Student: The target is an MmcQ/YjbR family DNA-binding protein, with this sequence: MTANDFRKIALSLPKAEEHSHMDHPDFRVAGKIFATLGYPDKSRGMVKLSPEEQHYFSKDYPDVFIPVKGAWGRRGATSVILKSAKKEALTKAIHAAWRNTAPKRLLGK

The starting minibinder has this sequence: SVTVRSLRREFRRLIRERGLEHEYGHVLMQFEALPEGRPSRRQLYYMRKIQRLLRQLEKATDPKEVKKVIDQIDEALAALMKAQEEDAAEAEAQ

Folding the sequences together gives this model.
Amino acid sequence: MTANDFRKIALSLPKAEEHSHMDHPDFRVAGKIFATLGYPDKSRGMVKLSPEEQHYFSKDYPDVFIPVKGAWGRRGATSVILKSAKKEALTKAIHAAWRNTAPKRLLGK
Amino acid sequence: SVTVRSLRREFRRLIRERGLEHEYGHVLMQFEALPEGRPSRRQLYYMRKIQRLLRQLEKATDPKEVKKVIDQIDEALAALMKAQEEDAAEAEAQ
Repeated sequence: MTANDFRKIALSLPKAEEHSHMDHPDFRVAGKIFATLGYPDKSRGMVKLSPEEQHYFSKDYPDVFIPVKGAWGRRGATSVILKSAKKEALTKAIHAAWRNTAPKRLLGK
Repeated sequence: SVTVRSLRREFRRLIRERGLEHEYGHVLMQFEALPEGRPSRRQLYYMRKIQRLLRQLEKATDPKEVKKVIDQIDEALAALMKAQEEDAAEAEAQ
């Protein structure tokens, strides 16, 4: 998958918005980031998974989903190797990140 | 006044001056993920803590001290994010 593919999936979600940080786009719902592109470089994205989701995504796709270093990664922040990500797995991960971040009024309503 | 944008800009500057962007990119990514908006009193506490740590980073010359200070910034950013999440949850409950 490419950075543009990642962007399209993220922006397909309810009330998702893209914000620019120069070369580091982020994707927000209700002002909160659920995904990013461009860190540590253009080959990577990031999704805000729960620790439980991070465990299973990293276990099932160890060449795609890698925990971010440090405290944020211990809370579930997960790096995505875009070139290795398939559409189905990437879509599930981005949707999970959105669900974890979206206000309750957007969930199931 | 202290803002998320000003803290991120300062950290990026200090890391770039030292040539450490690759080594500490994970901390910079945390700064990128912070919501911008009106901080609560608890959020301001952690933002001011980060500001003090950035001043320490600016003066640090020893690589072990630099790593120690950046590790403290990393933990304070995680605490700030947690405070932001908790404040948002409280606002929804009202």

Tutor: Every structure and outcome here is a computer prediction, with no laboratory measurement behind it.

Student: What does the first round, K82→Q, do to the binder?

Tutor: It is predicted to be tolerated. Lysine and glutamine at this helix 4 position both only graze the target's R75, so removing the positive charge appears to change little. An edit that makes no difference is not kept, and the starting sequence remains the working design.

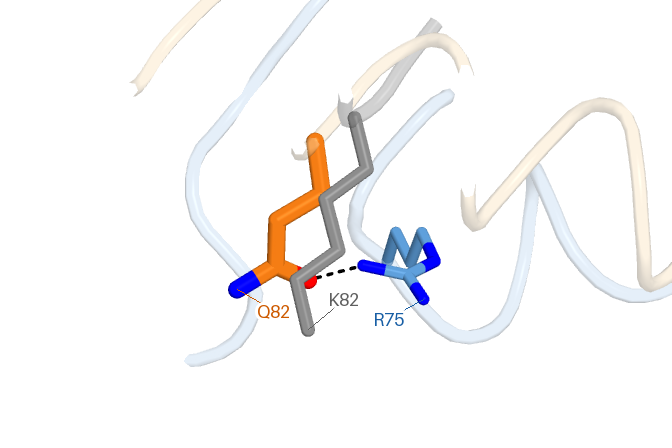
K82→Q beside the target's R75, with the old side chain gray, the new one orange and target residues blue. Here and below, any dashes link polar atoms that lie close in one sampled model; the text goes by what most predictions agree on, which may be fewer bonds.

Student: What about R8→Q, in helix 1?

Tutor: This is also predicted to be tolerated. The arginine only brushes the target's H21, and glutamine makes no lasting contact. Elsewhere, binder H26 settles against the target's Y39, with no net benefit.

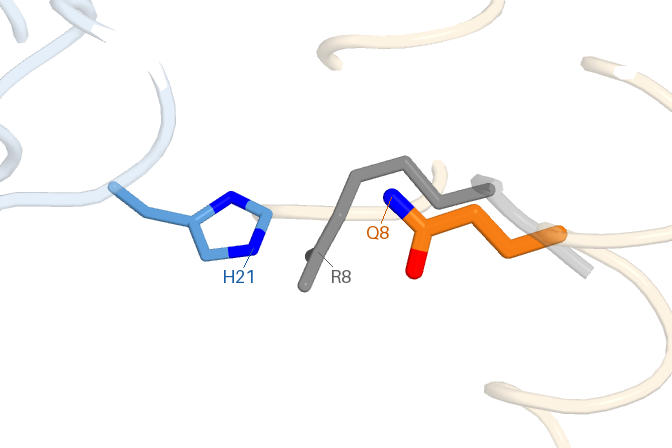
R8→Q with the target's H21.

Student: How does R8→K + A78→I fare?

Tutor: The pair is predicted to be tolerated. K8 stays clear of the target, while isoleucine in helix 4 extends the alanine's contact with target A71 to W72 and R75. The binder also shifts. Its R16 and H26 gain the target's M22 and V68, but its M81 and E92 leave W72 and P103, and its K82 approaches the like-charged R75. Gains and losses may cancel.

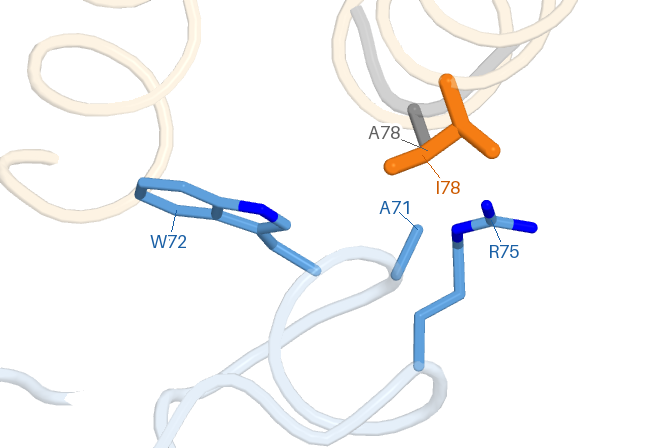
A78→I with the target's A71, W72 and R75.

Student: And R8→D?

Tutor: Reversing the charge is predicted to be tolerated. The faint touch on target H21 disappears, as does binder E92's contact with target P103. Position 8 seems to contribute little.

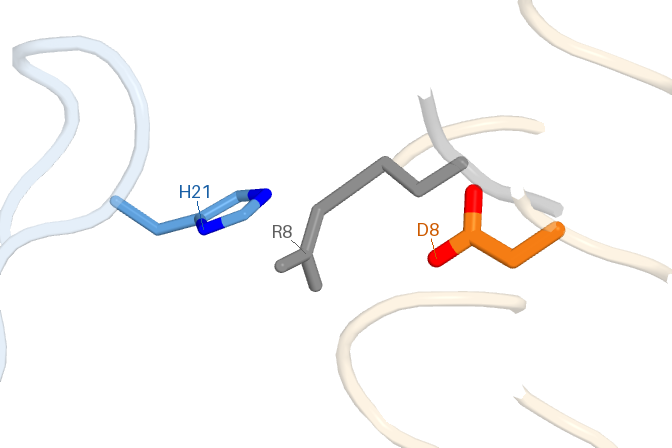
R8→D with the target's H21.

Student: What happens with A33→W, in helix 2?

Tutor: It is predicted to be strongly advantageous. Alanine reaches only the target's W72. Tryptophan keeps that contact and spreads over the target's strand residues I33, F34, A35, T36, M46 and K48. Its broad ring probably fills a largely nonpolar hollow that a methyl group leaves empty. Binder R12, K82 and E92 also gain contacts with target M22, R75 and K104, respectively. W33 enters the working design.

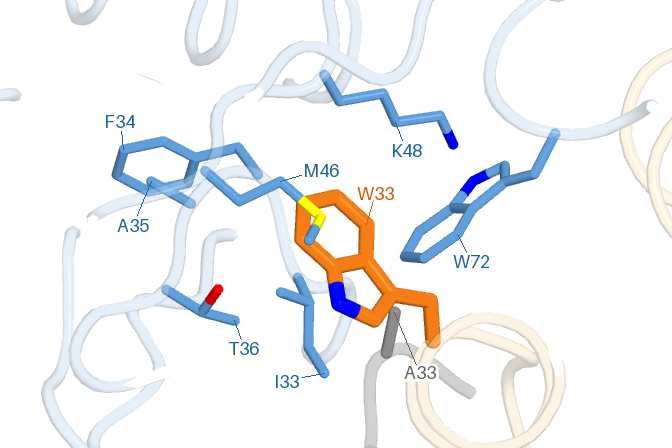
A33→W among the target's I33, F34, A35, T36, M46, K48 and W72.

Student: What does M29→Y do?

Tutor: The edit is predicted to be tolerated. One helical turn from W33, methionine lies against the target's Y39 and W72. Tyrosine keeps both, adds H24 and M46, and hydrogen bonds to T36. The backbone of binder G25 gains a hydrogen bond to target Y39, but binder R12 and E32 stop resting on target M22 and H21. Extra local contacts need not improve the whole interface, and M29 stays.

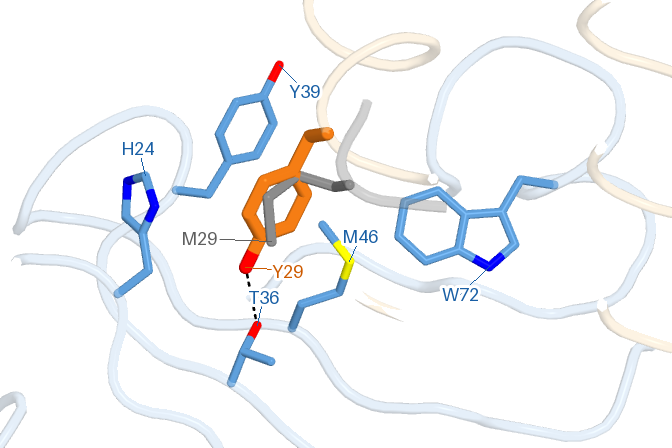
M29→Y with the target's H24, T36, Y39, M46 and W72.

Student: And next door, Q30→M?

Tutor: That is predicted to be tolerated. Either side chain leans on the target's W72, so a greasier one seems to offer nothing extra. Some contacts slip elsewhere, including binder W33's with target A35.

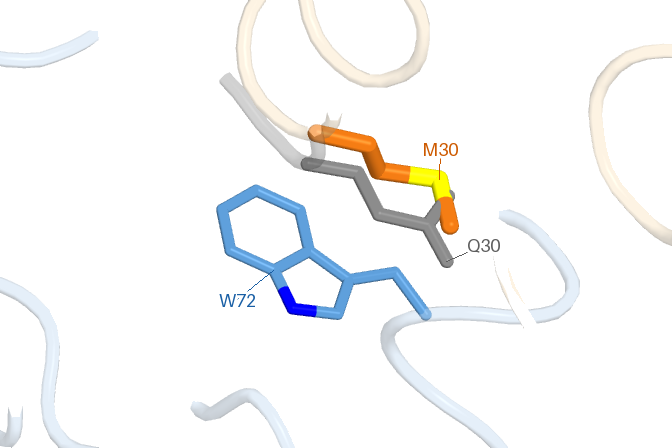
Q30→M with the target's W72.

Student: What comes of E32→D + K82→S?

Tutor: Together they are predicted to be tolerated. In helix 2, the shorter aspartate keeps the glutamate's hydrogen bond and contact with target H21 but no longer reaches M22. Serine trades the lysine's packing against target R75 for a hydrogen bond to it. Neither is kept.

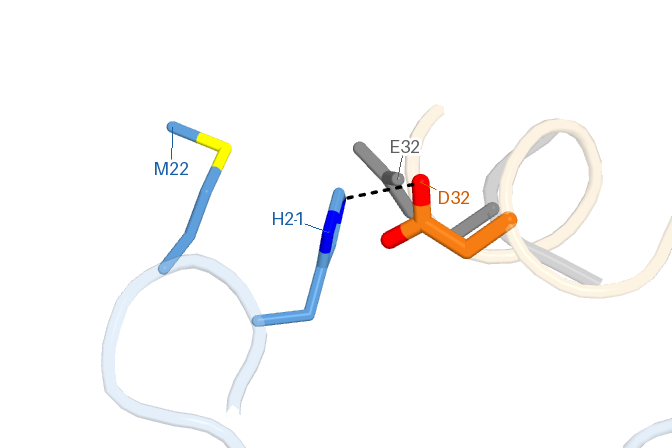
E32→D with the target's H21 and M22.

Student: How about W33→M?

Tutor: It is predicted to be severely damaging. Methionine retains the target's I33, T36 and W72 but gives up F34, A35, M46 and K48. Being hydrophobic is apparently not enough, since a slim, flexible chain cannot cover the same surface as a double ring. W33 stays.

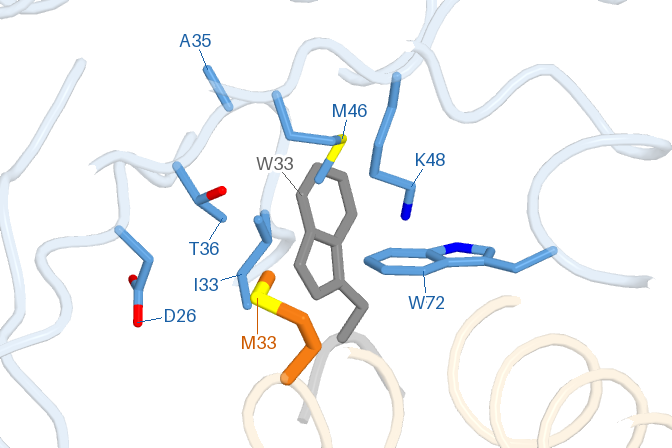
W33→M with the target's D26, I33, A35, T36, M46, K48 and W72.

Student: What does E32→Y bring?

Tutor: This edit is predicted to be advantageous. Tyrosine sits against the target's H21 and M22, as glutamate does, but lacks the hydrogen bond to H21. The contacts alone do not explain the gain, though an aromatic ring may suit histidine and methionine better than a charged group that prefers water. Y32 joins W33 in the working design.

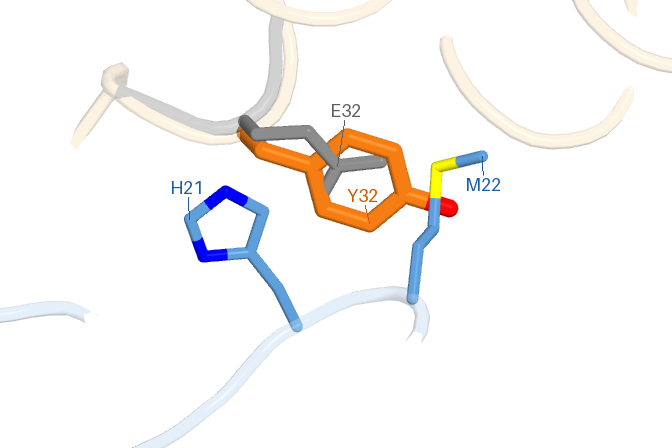
E32→Y with the target's H21 and M22.

Student: And D71→E, in helix 4?

Tutor: The longer acid is predicted to be tolerated. Neither residue holds a contact with the target, and the charge is unchanged.

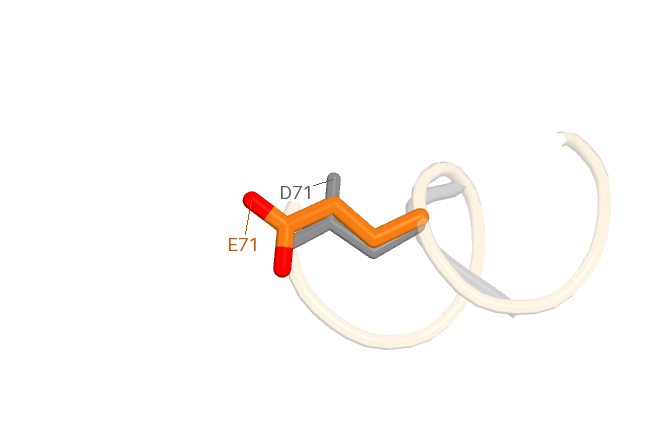
D71→E, with no target residue near enough to draw.

Student: What about T61→E?

Tutor: It too is predicted to be tolerated. This binder loop position lies away from the target, so the added charge has no partner across the interface.

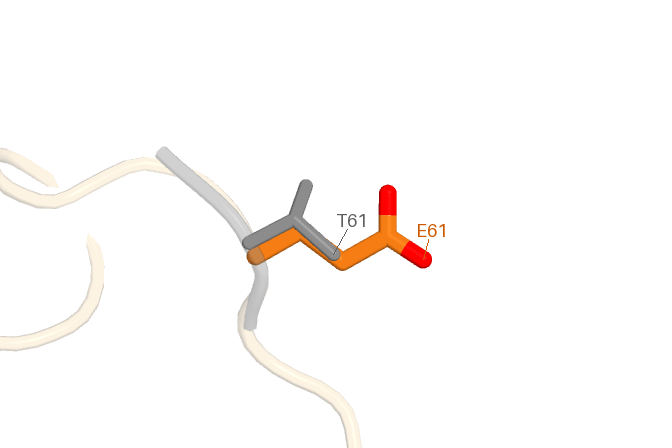
T61→E, with no target residue close enough to show.

Student: How does K82→W turn out?

Tutor: It is predicted to be severely damaging. Lysine in the working design rests against the target's R75, which tryptophan only skims. Binder E85 also loses its salt bridge to R75, and binder M29 loses target W72. Since glutamine and serine pass in earlier rounds, the likely trouble is bulk disturbing nearby contacts. K82 stays.

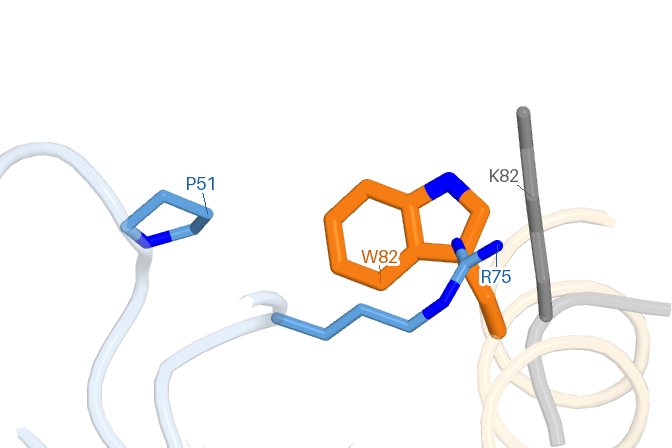
K82→W with the target's P51 and R75.

Student: What is the effect of V2→I + M81→E?

Tutor: The pair is predicted to be advantageous. Position 2, in a loop, has no stable target contact before or after. In helix 4, position 81 exchanges methionine's contact with target W72 for salt bridges to K48 and R75. An acid between two positive side chains is the plausible source of the gain, although no round separates the edits. Both enter the working design.

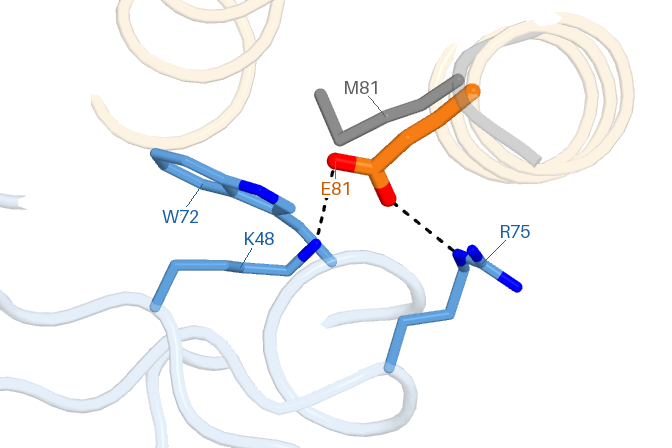
M81→E with the target's K48, W72 and R75.

Student: And Y32→W + A78→W?

Tutor: That combination is predicted to be severely damaging, and it is dropped. W32 still meets the target's H21 and M22, and W78 keeps target A71 while adding R75. However, binder D74 loses target G70, and binder E92 loses P103. The larger rings may hinder close seating, but neither edit can be blamed alone.

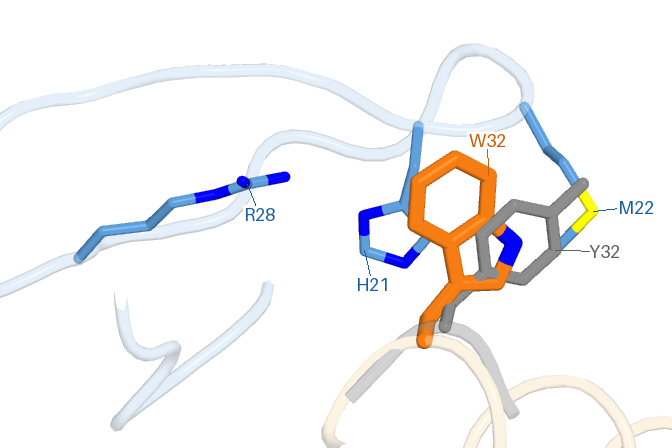
Y32→W with the target's H21, M22 and R28.

Student: What does V4→I do?

Tutor: It is predicted to be tolerated. This is a modest enlargement in helix 1, where neither side chain engages the target.

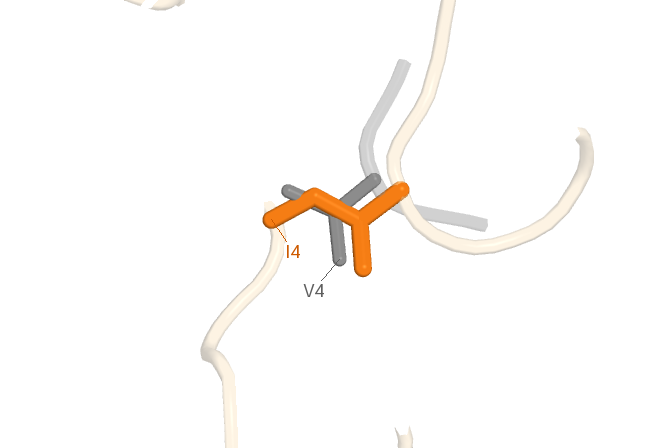
V4→I, with no target residue near enough to draw.

Student: How about E23→L + Y32→F?

Tutor: These helix 2 edits are predicted to be tolerated. Position 23 goes from a backbone hydrogen bond with target K69 to a glancing touch. Phenylalanine keeps the tyrosine's contacts with target H21 and M22, suggesting that the ring matters more than its hydroxyl. The working design is unchanged.

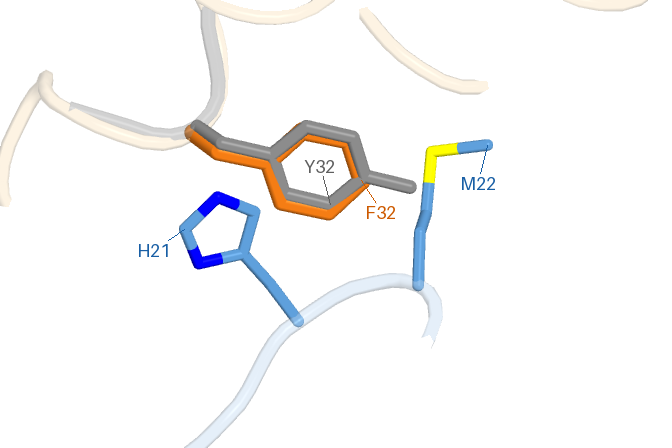
Y32→F with the target's H21 and M22.

Student: What happens with W33→V?

Tutor: Valine is predicted to be damaging. Of the tryptophan's target partners it reaches only I33 and W72, and binder E85 loses a salt bridge to target K48. Again, a smaller hydrophobic residue seems to leave the hollow underfilled, so W33 remains.

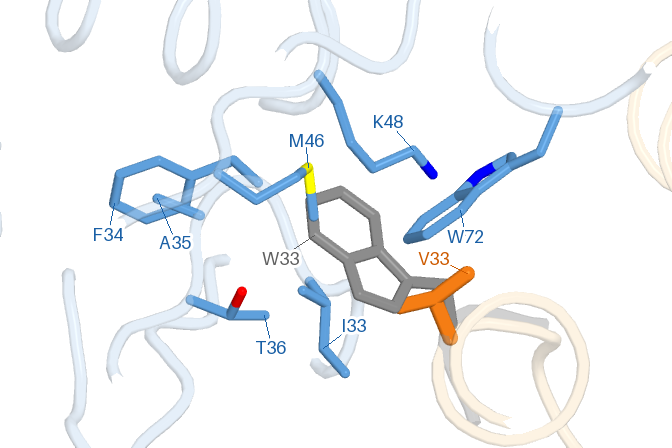
W33→V among the target's I33, F34, A35, T36, M46, K48 and W72.

Student: And Q30→F + E75→V?

Tutor: The pair is predicted to be tolerated, and is not kept. Phenylalanine lies against target W72, as glutamine does. Valine in helix 4 gives up the salt bridge to target R74 and only grazes it and A71. Binder A78 and E81 gain packing against target R75, perhaps compensating, while binder D74 loses target G70.

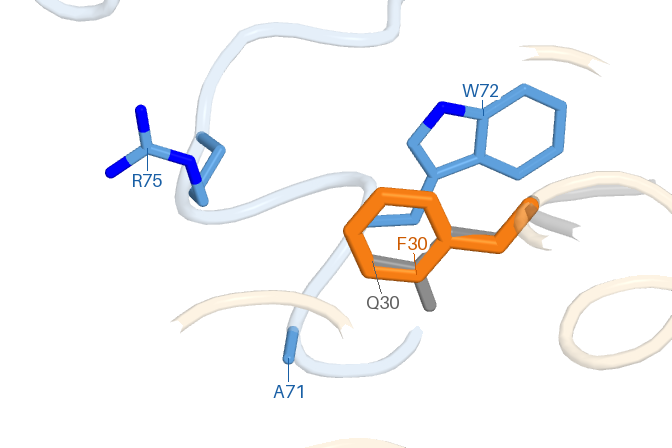
Q30→F with the target's A71, W72 and R75.

Student: Which design comes out best overall?

Tutor: The one carrying V2→I + E32→Y + A33→W + M81→E, a set predicted to be strongly advantageous over the start, with a confidently modelled interface. Its sequence is: SITVRSLRREFRRLIRERGLEHEYGHVLMQFYWLPEGRPSRRQLYYMRKIQRLLRQLEKATDPKEVKKVIDQIDEALAALEKAQEEDAAEAEAQ

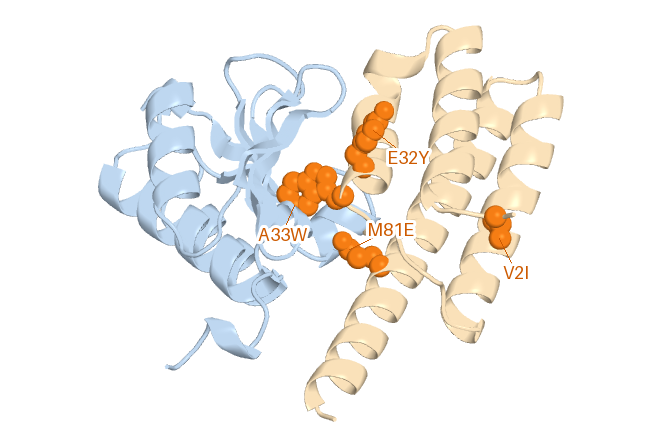
The whole final complex, with the target pale blue, the binder pale orange and side chains that differ from the start as orange spheres.

Student: So what does this target want from a binder?

Tutor: Above all, the predictions favor tryptophan at binder position 33, covering the target's strands and W72. Beside it they favor a single aromatic ring at 32, tyrosine or probably phenylalanine, against target H21 and M22. Binder M29 and Q30 also contact target W72, and the replacements tried there bring no gain.

On helix 4, they favor acids at 81 and 85 facing the target's K48 and R75, though the evidence for E81 comes from a paired edit and E85 is never varied. Binder D74 and A78 sit against the target around A71, and binder E92 reaches P103 and K104.

The predictions argue against shrinking residue 33, placing tryptophan at 82, or putting it at 32 and 78 together. Edits confined to positions with little or no target contact, such as 4, 8, 61 and 71, are expected to leave binding much the same.